# Side-chain requirements of a minibinder against an Actinomycetota polyketide cyclase family protein

A binder at this site has to cover exposed nonpolar side chains while accommodating the charges around them. The target, an Actinomycetota protein of the polyketide cyclase / dehydrase and lipid transport family, presents a helical face where methionine and tryptophan lie among arginines, lysines and carboxylates, next to an acidic strand.

Target sequence: MPTVDLVDETYVVVERTRIAAVVADPQRWRAWWPGLDLAIFMDRGLDGIRWSVTGDLVGSCELWLEAHGDGVLVHYYLRADPTAPGSRSTARTLPDSSRGRREVDRLRRRQAMAWKRVIWALKDEMEGDRPPGESR

Starting 78-residue minibinder: MEYEYGFTRNLSSGEFMIWIAIDPSVDVELFIINDPDVEIESFKSPRGRIVIVYFIDDEKLAYRVFKLLVDRLKEVYK

Folding the sequences together gives this model.
Amino acid sequence: MPTVDLVDETYVVVERTRIAAVVADPQRWRAWWPGLDLAIFMDRGLDGIRWSVTGDLVGSCELWLEAHGDGVLVHYYLRADPTAPGSRSTARTLPDSSRGRREVDRLRRRQAMAWKRVIWALKDEMEGDRPPGESR
Amino acid sequence: MEYEYGFTRNLSSGEFMIWIAIDPSVDVELFIINDPDVEIESFKSPRGRIVIVYFIDDEKLAYRVFKLLVDRLKEVYK
């Protein structure tokens, strides 16, 4: 099992074509995942992208863009291990001990919070063009 | 205004994650859970929405906290 096995779902009220274009922009990936190198493994166009990941983590990352109502349900998957010292691609196994489990929990929570910050910033950006007020 | 929330479980670790998103005018103290088995992290989105995330290992506690938070959201936003 990968050390980080993260799943997230965030609803964004936006046209799928618009958010798909943002997800496909490599300049965004540098900002979203500092310390990671992402290489496209599968480009599904409007449905999203799956990447292979190297750097501070090694594994896979996926964004799946599910059309839902007037927006997009953004599914995030990160399945990766921390890399060994001096490597960007060799997975490090954390000890099966109480200290090792605490280290795993901290890493997982750090990654979960990092994604929440990214996706809520993106959500604000995408939804910030909505007209104020109620229809009459 | 509107609130949002979610409740997920990591199948690899078994850890539960609850999150809520509320307007900046809402009193954040209403959503603090004082339990040593509940880890809380929060941030403010660029437009000022407050996002609070709860990490819980115990299933019974997770469902109890989730119900509590949703009930509080409904009271605040009714």
């Amino acid at each position: 099992m990968p050390t980080v096995d993260l799943v997230d779902e965030t609803y964004v009220v936006v046209e799928r074509t618009r958010i798909a274009a943002v997800v496909a922009d490599p300049q965004r990936w540098r900002a979203w995942w500092p310390g990671l190198d992402l290489a496209i493994f599968m480009d599904r166009g409007l449905d999203g992208i799956r990447w292979s990941v190297t750097g501070d983590l090694v594994g896979s990352c996926e964004l799946w863009l599910e059309a839902h109502g007037d927006g997009v349900l953004v599914h995030y998957y990160l399945r990766a291990d921390p890399t060994a010292p001096g490597s960007r691609s060799t997975a490090r196994t954390l000890p099966d001990s109480s200290r090792g489990r605490r280290e795993v929990d901290r890493l997982r929570r750090r990654q979960a919070m990092a994604w929440k910050r990214v996706i809520w910033a993106l959500k604000d950006e995408m939804e910030g063009d909505r007209p104020p007020g109620e229809s009459r | 205004m509107e609130y949002e929330y979610g409740f997920t479980r990591n199948l690899s670790s078994g850890e539960f994650m609850i999150w809520i998103a509320i307007d900046p005018s809402v009193d954040v103290e209403l959503f603090i859970i004082n339990d040593p088995d509940v880890e809380i992290e929060s941030f403010k989105s660029p437009r000022g929405r407050i996002v609070i995330v709860y990490f819980i290992d115990d299933e019974k506690l997770a469902y109890r906290v989730f119900k509590l938070l949703v009930d509080r959201l409904k009271e605040v936003y009714k």

All structures and outcomes here are computed rather than measured, with effects on binding inferred from the modelled interfaces.

In the starting complex, the binder's sheet lays Trp19, Phe43, Val53 and Phe55 along the target helix bearing Met113 and Trp120. Each mutant of the binder is built on and compared with the baseline, the best design up to that point.

## Arg47Lys

Binder Arg47, in the loop between strands 3 and 4, touches target Asp124 and Gly128 and forms hydrogen bonds involving backbone atoms with both. With lysine, predicted binding is essentially unchanged. Lys47 keeps the Asp124 contacts and trades Gly128 for a salt bridge to target Asp129, apparently an even exchange. The starting design remains the baseline.

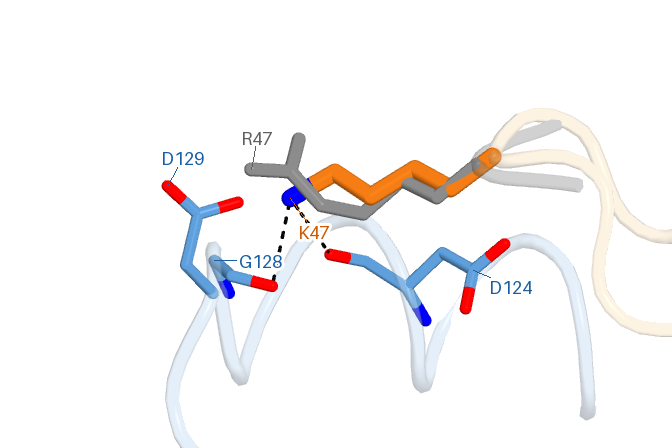
Arg47Lys beside target Asp124, Gly128 and Asp129, with the old side chain gray, the new one orange and target residues blue. Dashes in these pictures mark polar contacts in a single prediction; only those that persist from model to model count as bonds in the text.

## Asn10Ser/Glu41Asp

On binder strand 1, Asn10 hydrogen-bonds to the backbone of target Asp5, and on strand 3, Glu41 rests against target Met113. Shortening both improves predicted binding, and this mutant becomes the baseline.

Both new residues retain those contacts. Nearby, binder Ser12 now reaches target Met1 and bonds to target Asp5 through its backbone instead of its side chain. The loop may sit more comfortably, but this comparison cannot divide the credit between the substitutions.

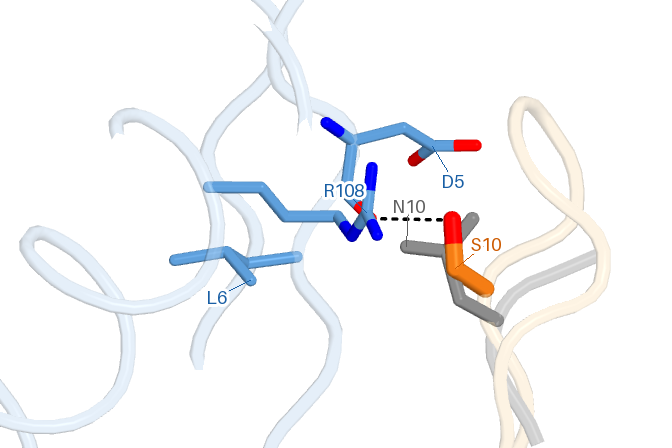
Asn10Ser with target Asp5, Leu6 and Arg108.

## Glu15Trp/Phe55Trp

Binder Glu15, on strand 2, forms salt bridges with target Arg108 and Arg109 while lying near the like charge of target Asp105. Binder Phe55, on strand 4, covers target Arg109, Ala112 and Met113. Predicted binding is reduced, and neither tryptophan is kept.

Trp15 leans on Arg108 without the salt bridges, Trp55 keeps the partners of phenylalanine, and binder Thr8 gains contact with target Val7 and Asp8. Lost charge pairing or the bulk of either indole could be responsible.

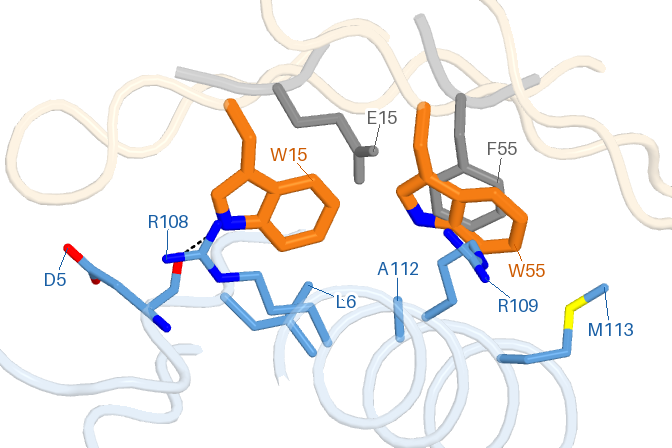
Glu15Trp/Phe55Trp with target residues including Arg108, Arg109, Ala112 and Met113.

## Leu11Met

Binder Leu11, in the loop after strand 1, only grazes target Met1 and Asp5. Methionine leaves predicted binding about the same and is not adopted. Met11 makes a backbone hydrogen bond to target Asp5, but its flexible side chain appears to add little.

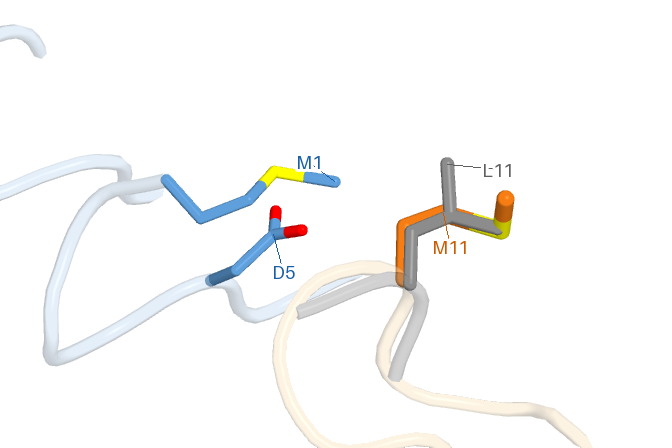
Leu11Met near target Met1 and Asp5.

## Val53Ile

Binder Val53, on strand 4, sits against target Met113. The substitution reduces predicted binding, so valine stays. Ile53 meets the same methionine, while binder Ser12 gains a hydrogen bond to the backbone of target Pro2 and binder Asp57 approaches target Asp105. The extra carbon may crowd an already filled space, although the contacts do not establish this.

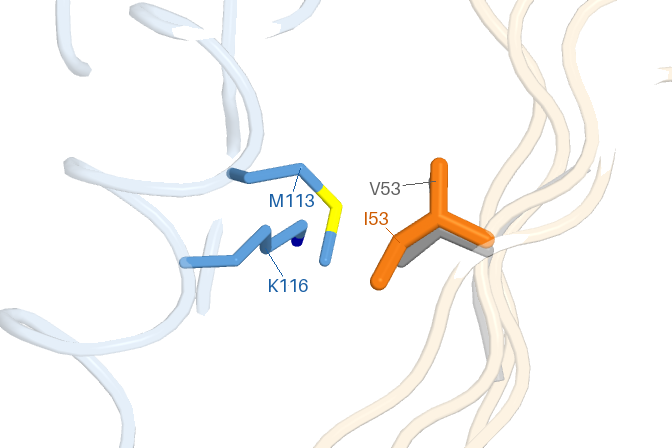
Val53Ile with target Met113 and Lys116.

## Asp23Pro/Arg47Glu

Both positions lie in binder loops. Asp23 has no persistent target contact, whereas Arg47 engages target Asp124 and Gly128. The pair is set aside because predicted binding is reduced.

Pro23 stays clear of the target, and Glu47 holds Asp124 but loses Gly128. A carboxylate probably suits this acidic region less well than arginine or lysine, though the proline could also strain its own loop.

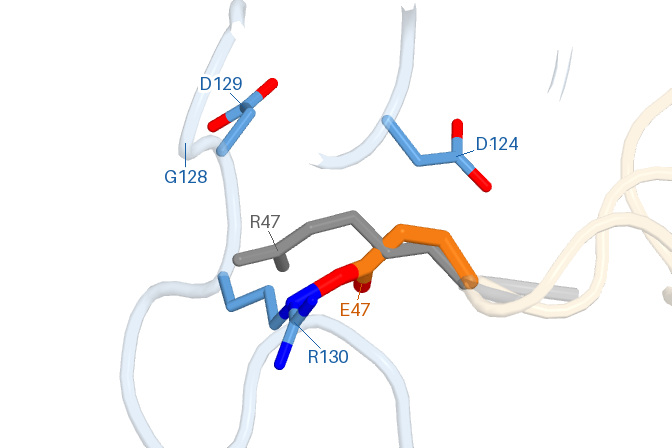
Arg47Glu with target Asp124, Gly128, Asp129 and Arg130.

## Asp41Leu

Binder Asp41 lies against target Met113 from strand 3. Predicted binding is reduced with leucine, and the baseline stands. Leu41 still touches Met113, so the contacts leave the loss unexplained. A nonpolar neighbour does not necessarily call for a larger nonpolar side chain.

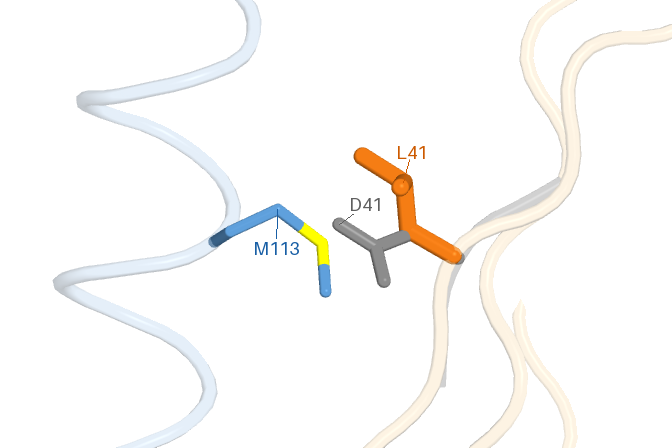
Asp41Leu beside target Met113.

## Met1Thr

The binder's own Met1, at its amino terminus, makes no lasting contact with the target. There is no appreciable change in predicted binding, and methionine is retained. Thr1 is equally detached, which probably accounts for the indifference.

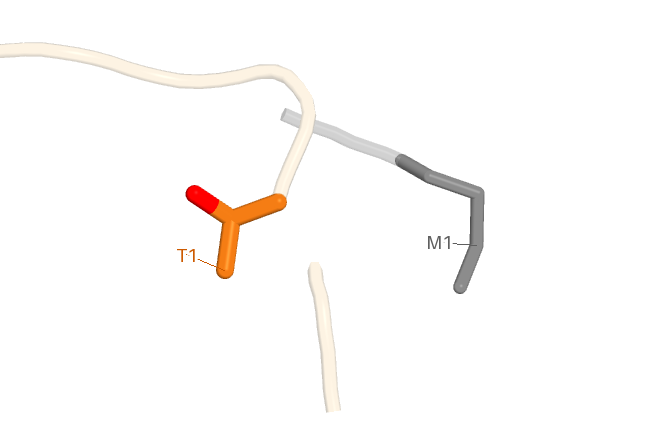
Met1Thr, with the old binder laid onto the new pose and no target residue close enough to draw.

## Val76Leu

Val76 belongs to the binder's helix and has no steady partner on the target. Predicted binding is about level with the baseline, which is kept. Leu76 also lies outside the interface. Elsewhere, binder Ser12 gains a bond to the backbone of target Pro2 and binder Arg47 loses its packing against target Gly128, with no evident net effect.

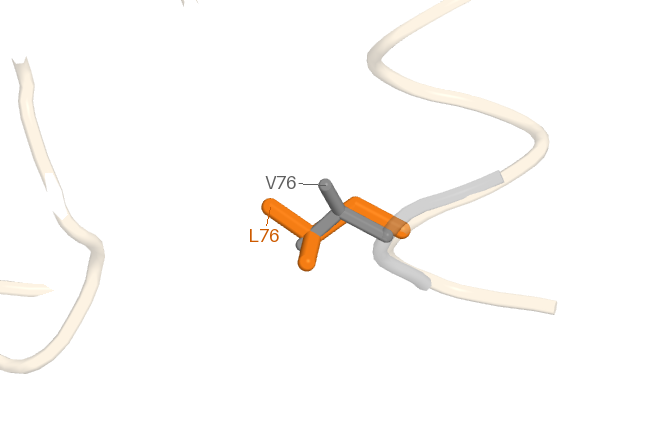
Val76Leu, with no target residue near enough to be shown.

## Leu11Ile

This substitution moves the branch point of binder Leu11, the loop residue that brushes target Met1 and Asp5. It leaves predicted binding effectively unchanged and is not carried forward. Ile11 only skims Asp5, suggesting that the rearranged side chain covers no useful additional surface.

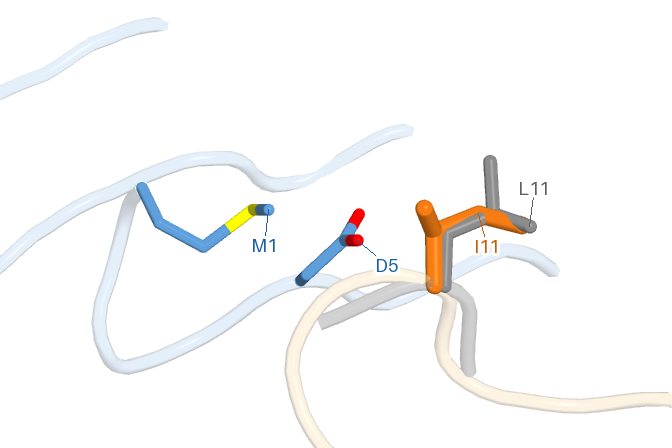
Leu11Ile near target Met1 and Asp5.

## Leu11Pro

Proline replaces the same binder leucine, with its marginal contacts to target Met1 and Asp5. Predicted binding is improved, and Pro11 joins Ser10 and Asp41 in the baseline.

The ring settles against target Asp5 and Val7, while farther off binder Asp57 lies close to target Asp105. Proline restricts the backbone and may hold the loop in a shape that fits the target strand, which leucine, methionine and isoleucine would not enforce.

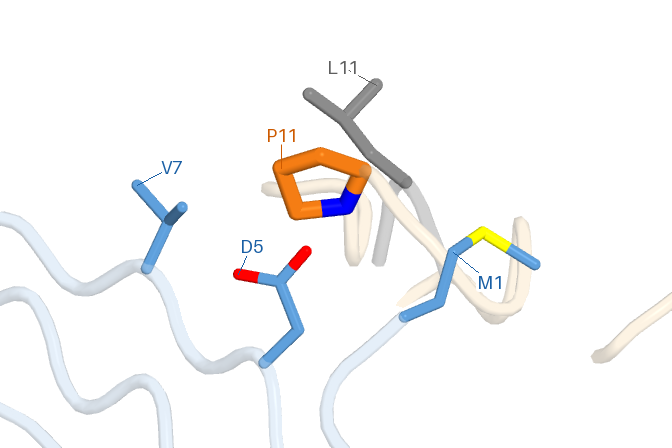
Leu11Pro with target Met1, Asp5 and Val7.

## Ser45Tyr

Binder Ser45, on strand 3, touches target Trp120 and hydrogen-bonds to target Asp124. Tyrosine greatly reduces predicted binding and is discarded.

Tyr45 contacts target Arg117, Trp120 and Ala121 and bonds to the Arg117 backbone, but the bond to Asp124 is gone. Binder Pro46 also loses target Ala121, and binder Arg47 loses its backbone bond and packing with Asp124. The large ring probably levers the adjacent loop away, at a cost that its own contacts cannot repay.

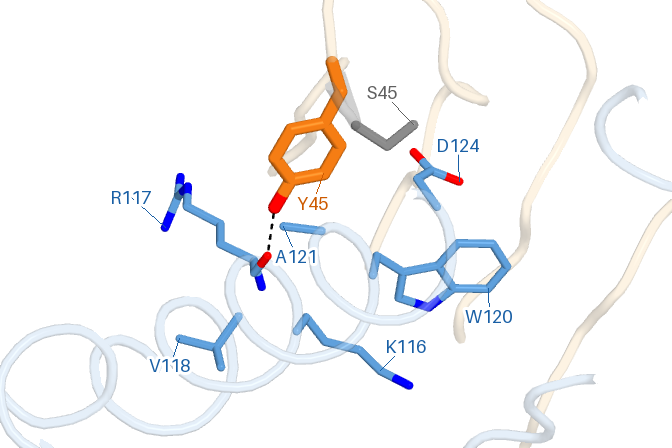
Ser45Tyr among target residues including Arg117, Trp120, Ala121 and Asp124.

## Asp41Glu

Binder Asp41, in contact with target Met113, reverts to the starting glutamate. Predicted binding is reduced, so aspartate remains.

Glu41 still meets Met113, and binder Arg47 gains a hydrogen bond to the backbone of target Gly128, neither of which explains the loss. The reversion does isolate a preference for the shorter acid, suggesting that Glu41Asp contributes to the gain seen with Asn10Ser/Glu41Asp.

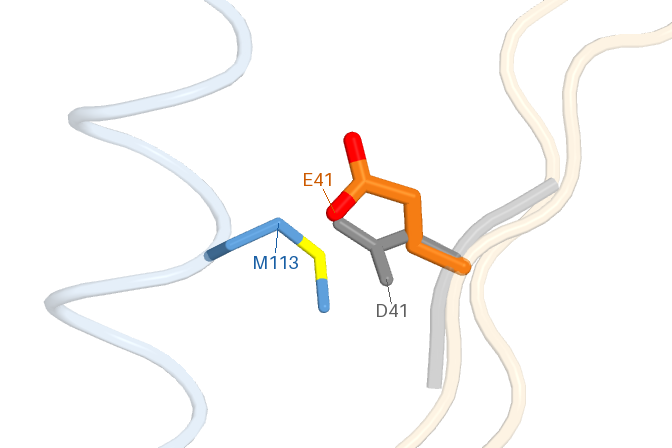
Asp41Glu beside target Met113.

## Asp41Leu on the Pro11 baseline

Leucine again replaces binder Asp41 opposite target Met113, now with proline at binder position 11. Here too predicted binding is reduced, and the baseline holds. Leu41 keeps the methionine contact, binder Glu39 gains a salt bridge to target Arg109, and binder Asp57 moves away from target Asp105. These seemingly helpful shifts do not account for the result, which may reflect a need for a short polar residue.

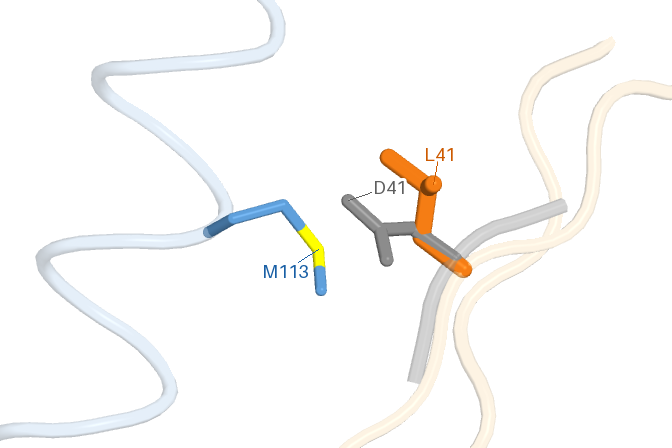
Asp41Leu with target Met113.

## Ser10Glu/Ser45Val

Binder Ser10 bonds to the backbone of target Asp5, and binder Ser45 bonds to target Asp124 while touching target Trp120. Replacing both reduces predicted binding, and the serines are retained.

Glu10 keeps its hydrogen bond and lies against target Asp5, Leu6 and Arg108, but brings negative charge close to Asp5. Val45 touches Trp120 and Asp124 with no hydroxyl to offer, and binder Arg49 loses a salt bridge to target Glu127. Repulsion, lost polar bonds or both may underlie the decline.

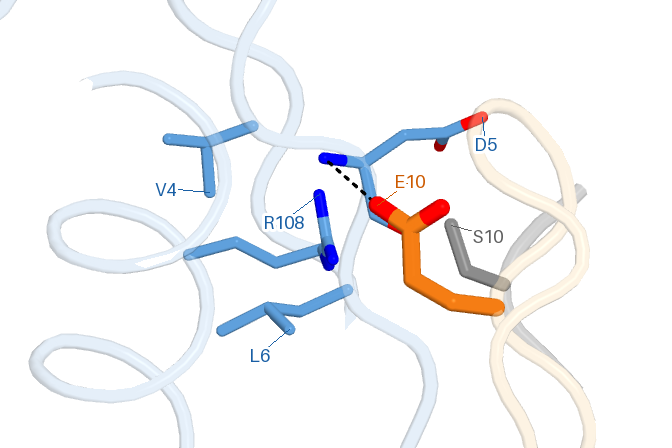
Ser10Glu with target Val4, Asp5, Leu6 and Arg108.

## Asp57Phe

Binder Asp57, in the loop after strand 4, sits near the like charge of target Asp105. With phenylalanine, predicted binding is improved, making this mutant the baseline.

Phe57 rests against Asp105, and binder Glu15 is no longer close to that carboxylate. The gain plausibly combines relief of repulsion with added packing, although a single replacement cannot show whether an aromatic ring is needed.

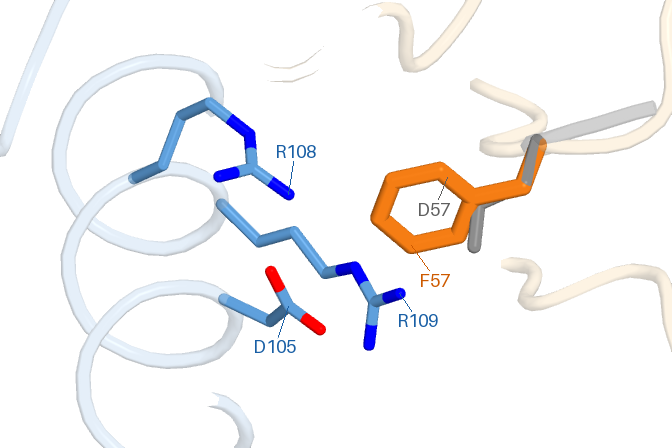
Asp57Phe with target Asp105, Arg108 and Arg109.

## Asp41Asn/Arg64Lys

Binder Asp41 contacts target Met113, while Arg64, on the binder's helix, has no regular target partner. This mutant shows reduced predicted binding and is not kept.

Asn41 preserves the methionine contact and Lys64 remains off the interface, so the contacts offer no explanation. As asparagine is close to aspartate in size, the charge at position 41 may matter beside this arginine-rich target helix, but an effect of Arg64Lys cannot be excluded.

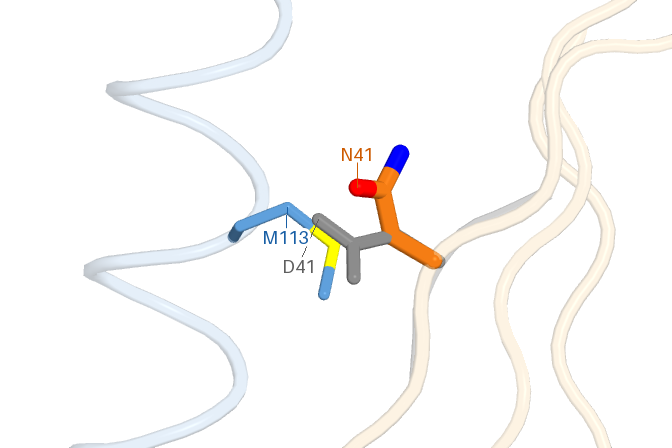
Asp41Asn beside target Met113.

## Phe55Gly

The ring of binder Phe55 spans target Arg109, Ala112 and Met113. Without it, predicted binding is sharply reduced, and phenylalanine stays.

Gly55 scarcely reaches Arg109. Binder Ser13 loses its hold on target Arg108 and binder Ser45 parts from target Trp120, and new salt bridges from binder Glu39 and Arg47 do not compensate. Glycine likely leaves a gap in the nonpolar interface and may also loosen the strand.

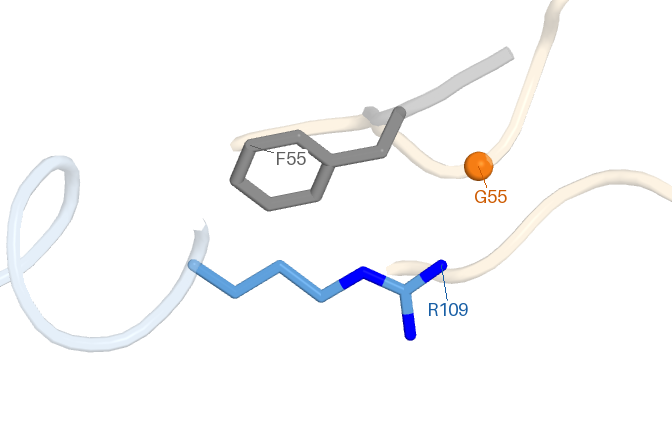
Phe55Gly near target Arg109, with the old binder laid onto the new pose.

## Glu15Phe

Binder Glu15 lies along target Arg108 and forms salt bridges with it and with target Arg109. Predicted binding is practically unchanged, so the baseline keeps glutamate.

Phe15 retains the Arg108 packing without the salt bridges. Binder Ser13 loses its hydrogen bond to that arginine, while binder Ser12 gains one to target Asp5 and binder Met17 reaches target Asp8. The new contacts may offset the losses, or the salt bridges may be worth little.

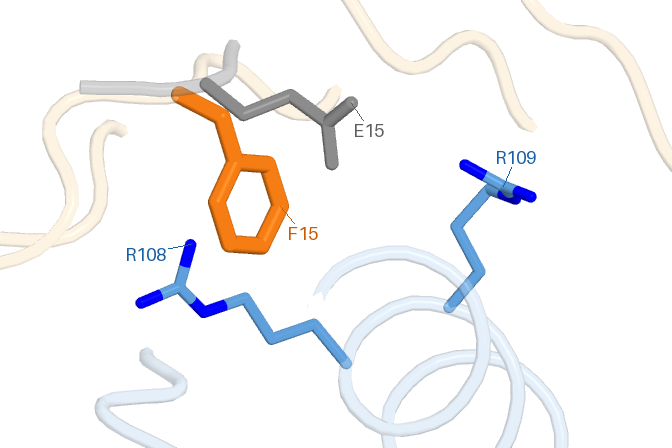
Glu15Phe with target Arg108 and Arg109.

## Asn10Ser/Leu11Pro/Glu41Asp/Asp57Phe

The best design overall carries these four substitutions. Its predicted binding is greatly improved over the start, and its interface is modelled with confidence.

Final sequence: MEYEYGFTRSPSSGEFMIWIAIDPSVDVELFIINDPDVEIDSFKSPRGRIVIVYFIFDEKLAYRVFKLLVDRLKEVYK

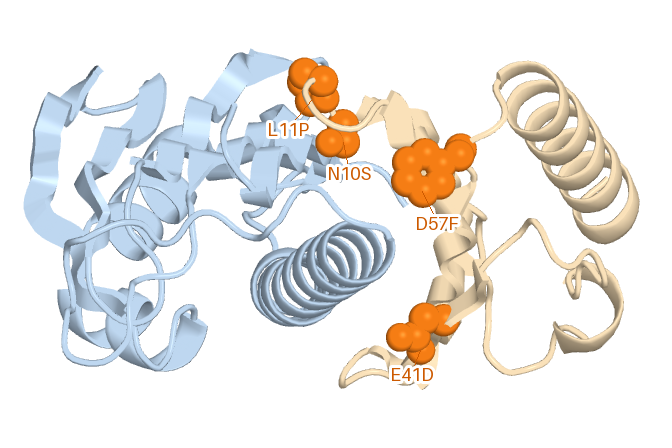
The whole final complex, with the target pale blue, the binder pale orange and side chains that differ from the start as orange spheres.

## What the target asks of a binder

The predictions favor a closely fitted nonpolar sheet against the target helix. Binder Phe55 covers target Arg109, Ala112 and Met113, and valine suits binder position 53 better than isoleucine. Binder Trp19, Ala21, Phe43 and Val51 surround target Trp120, although their roles are not tested by substitution.

Around this core, the models prefer compact residues: aspartate at binder position 41, serine at 45 to bond with target Asp124, and proline at 11 against the target strand. Binder Ser10 bonds to that strand too, but its separate benefit is unknown. Near target Asp105, uncharged phenylalanine is favored over aspartate at binder position 57. Binder position 47 accepts arginine or lysine, position 15 accepts glutamate or phenylalanine, and the substitutions at the remote positions 1 and 76 make little difference.

The predictions argue most strongly against removing the ring at binder position 55 or adding a bulky one at 45, and also against enlarging 41 or 53. Carboxylates facing the target's acidic patches are likewise best avoided, a pattern seen on its own at binder position 57 and only suggested by the double mutants at 10 and 47.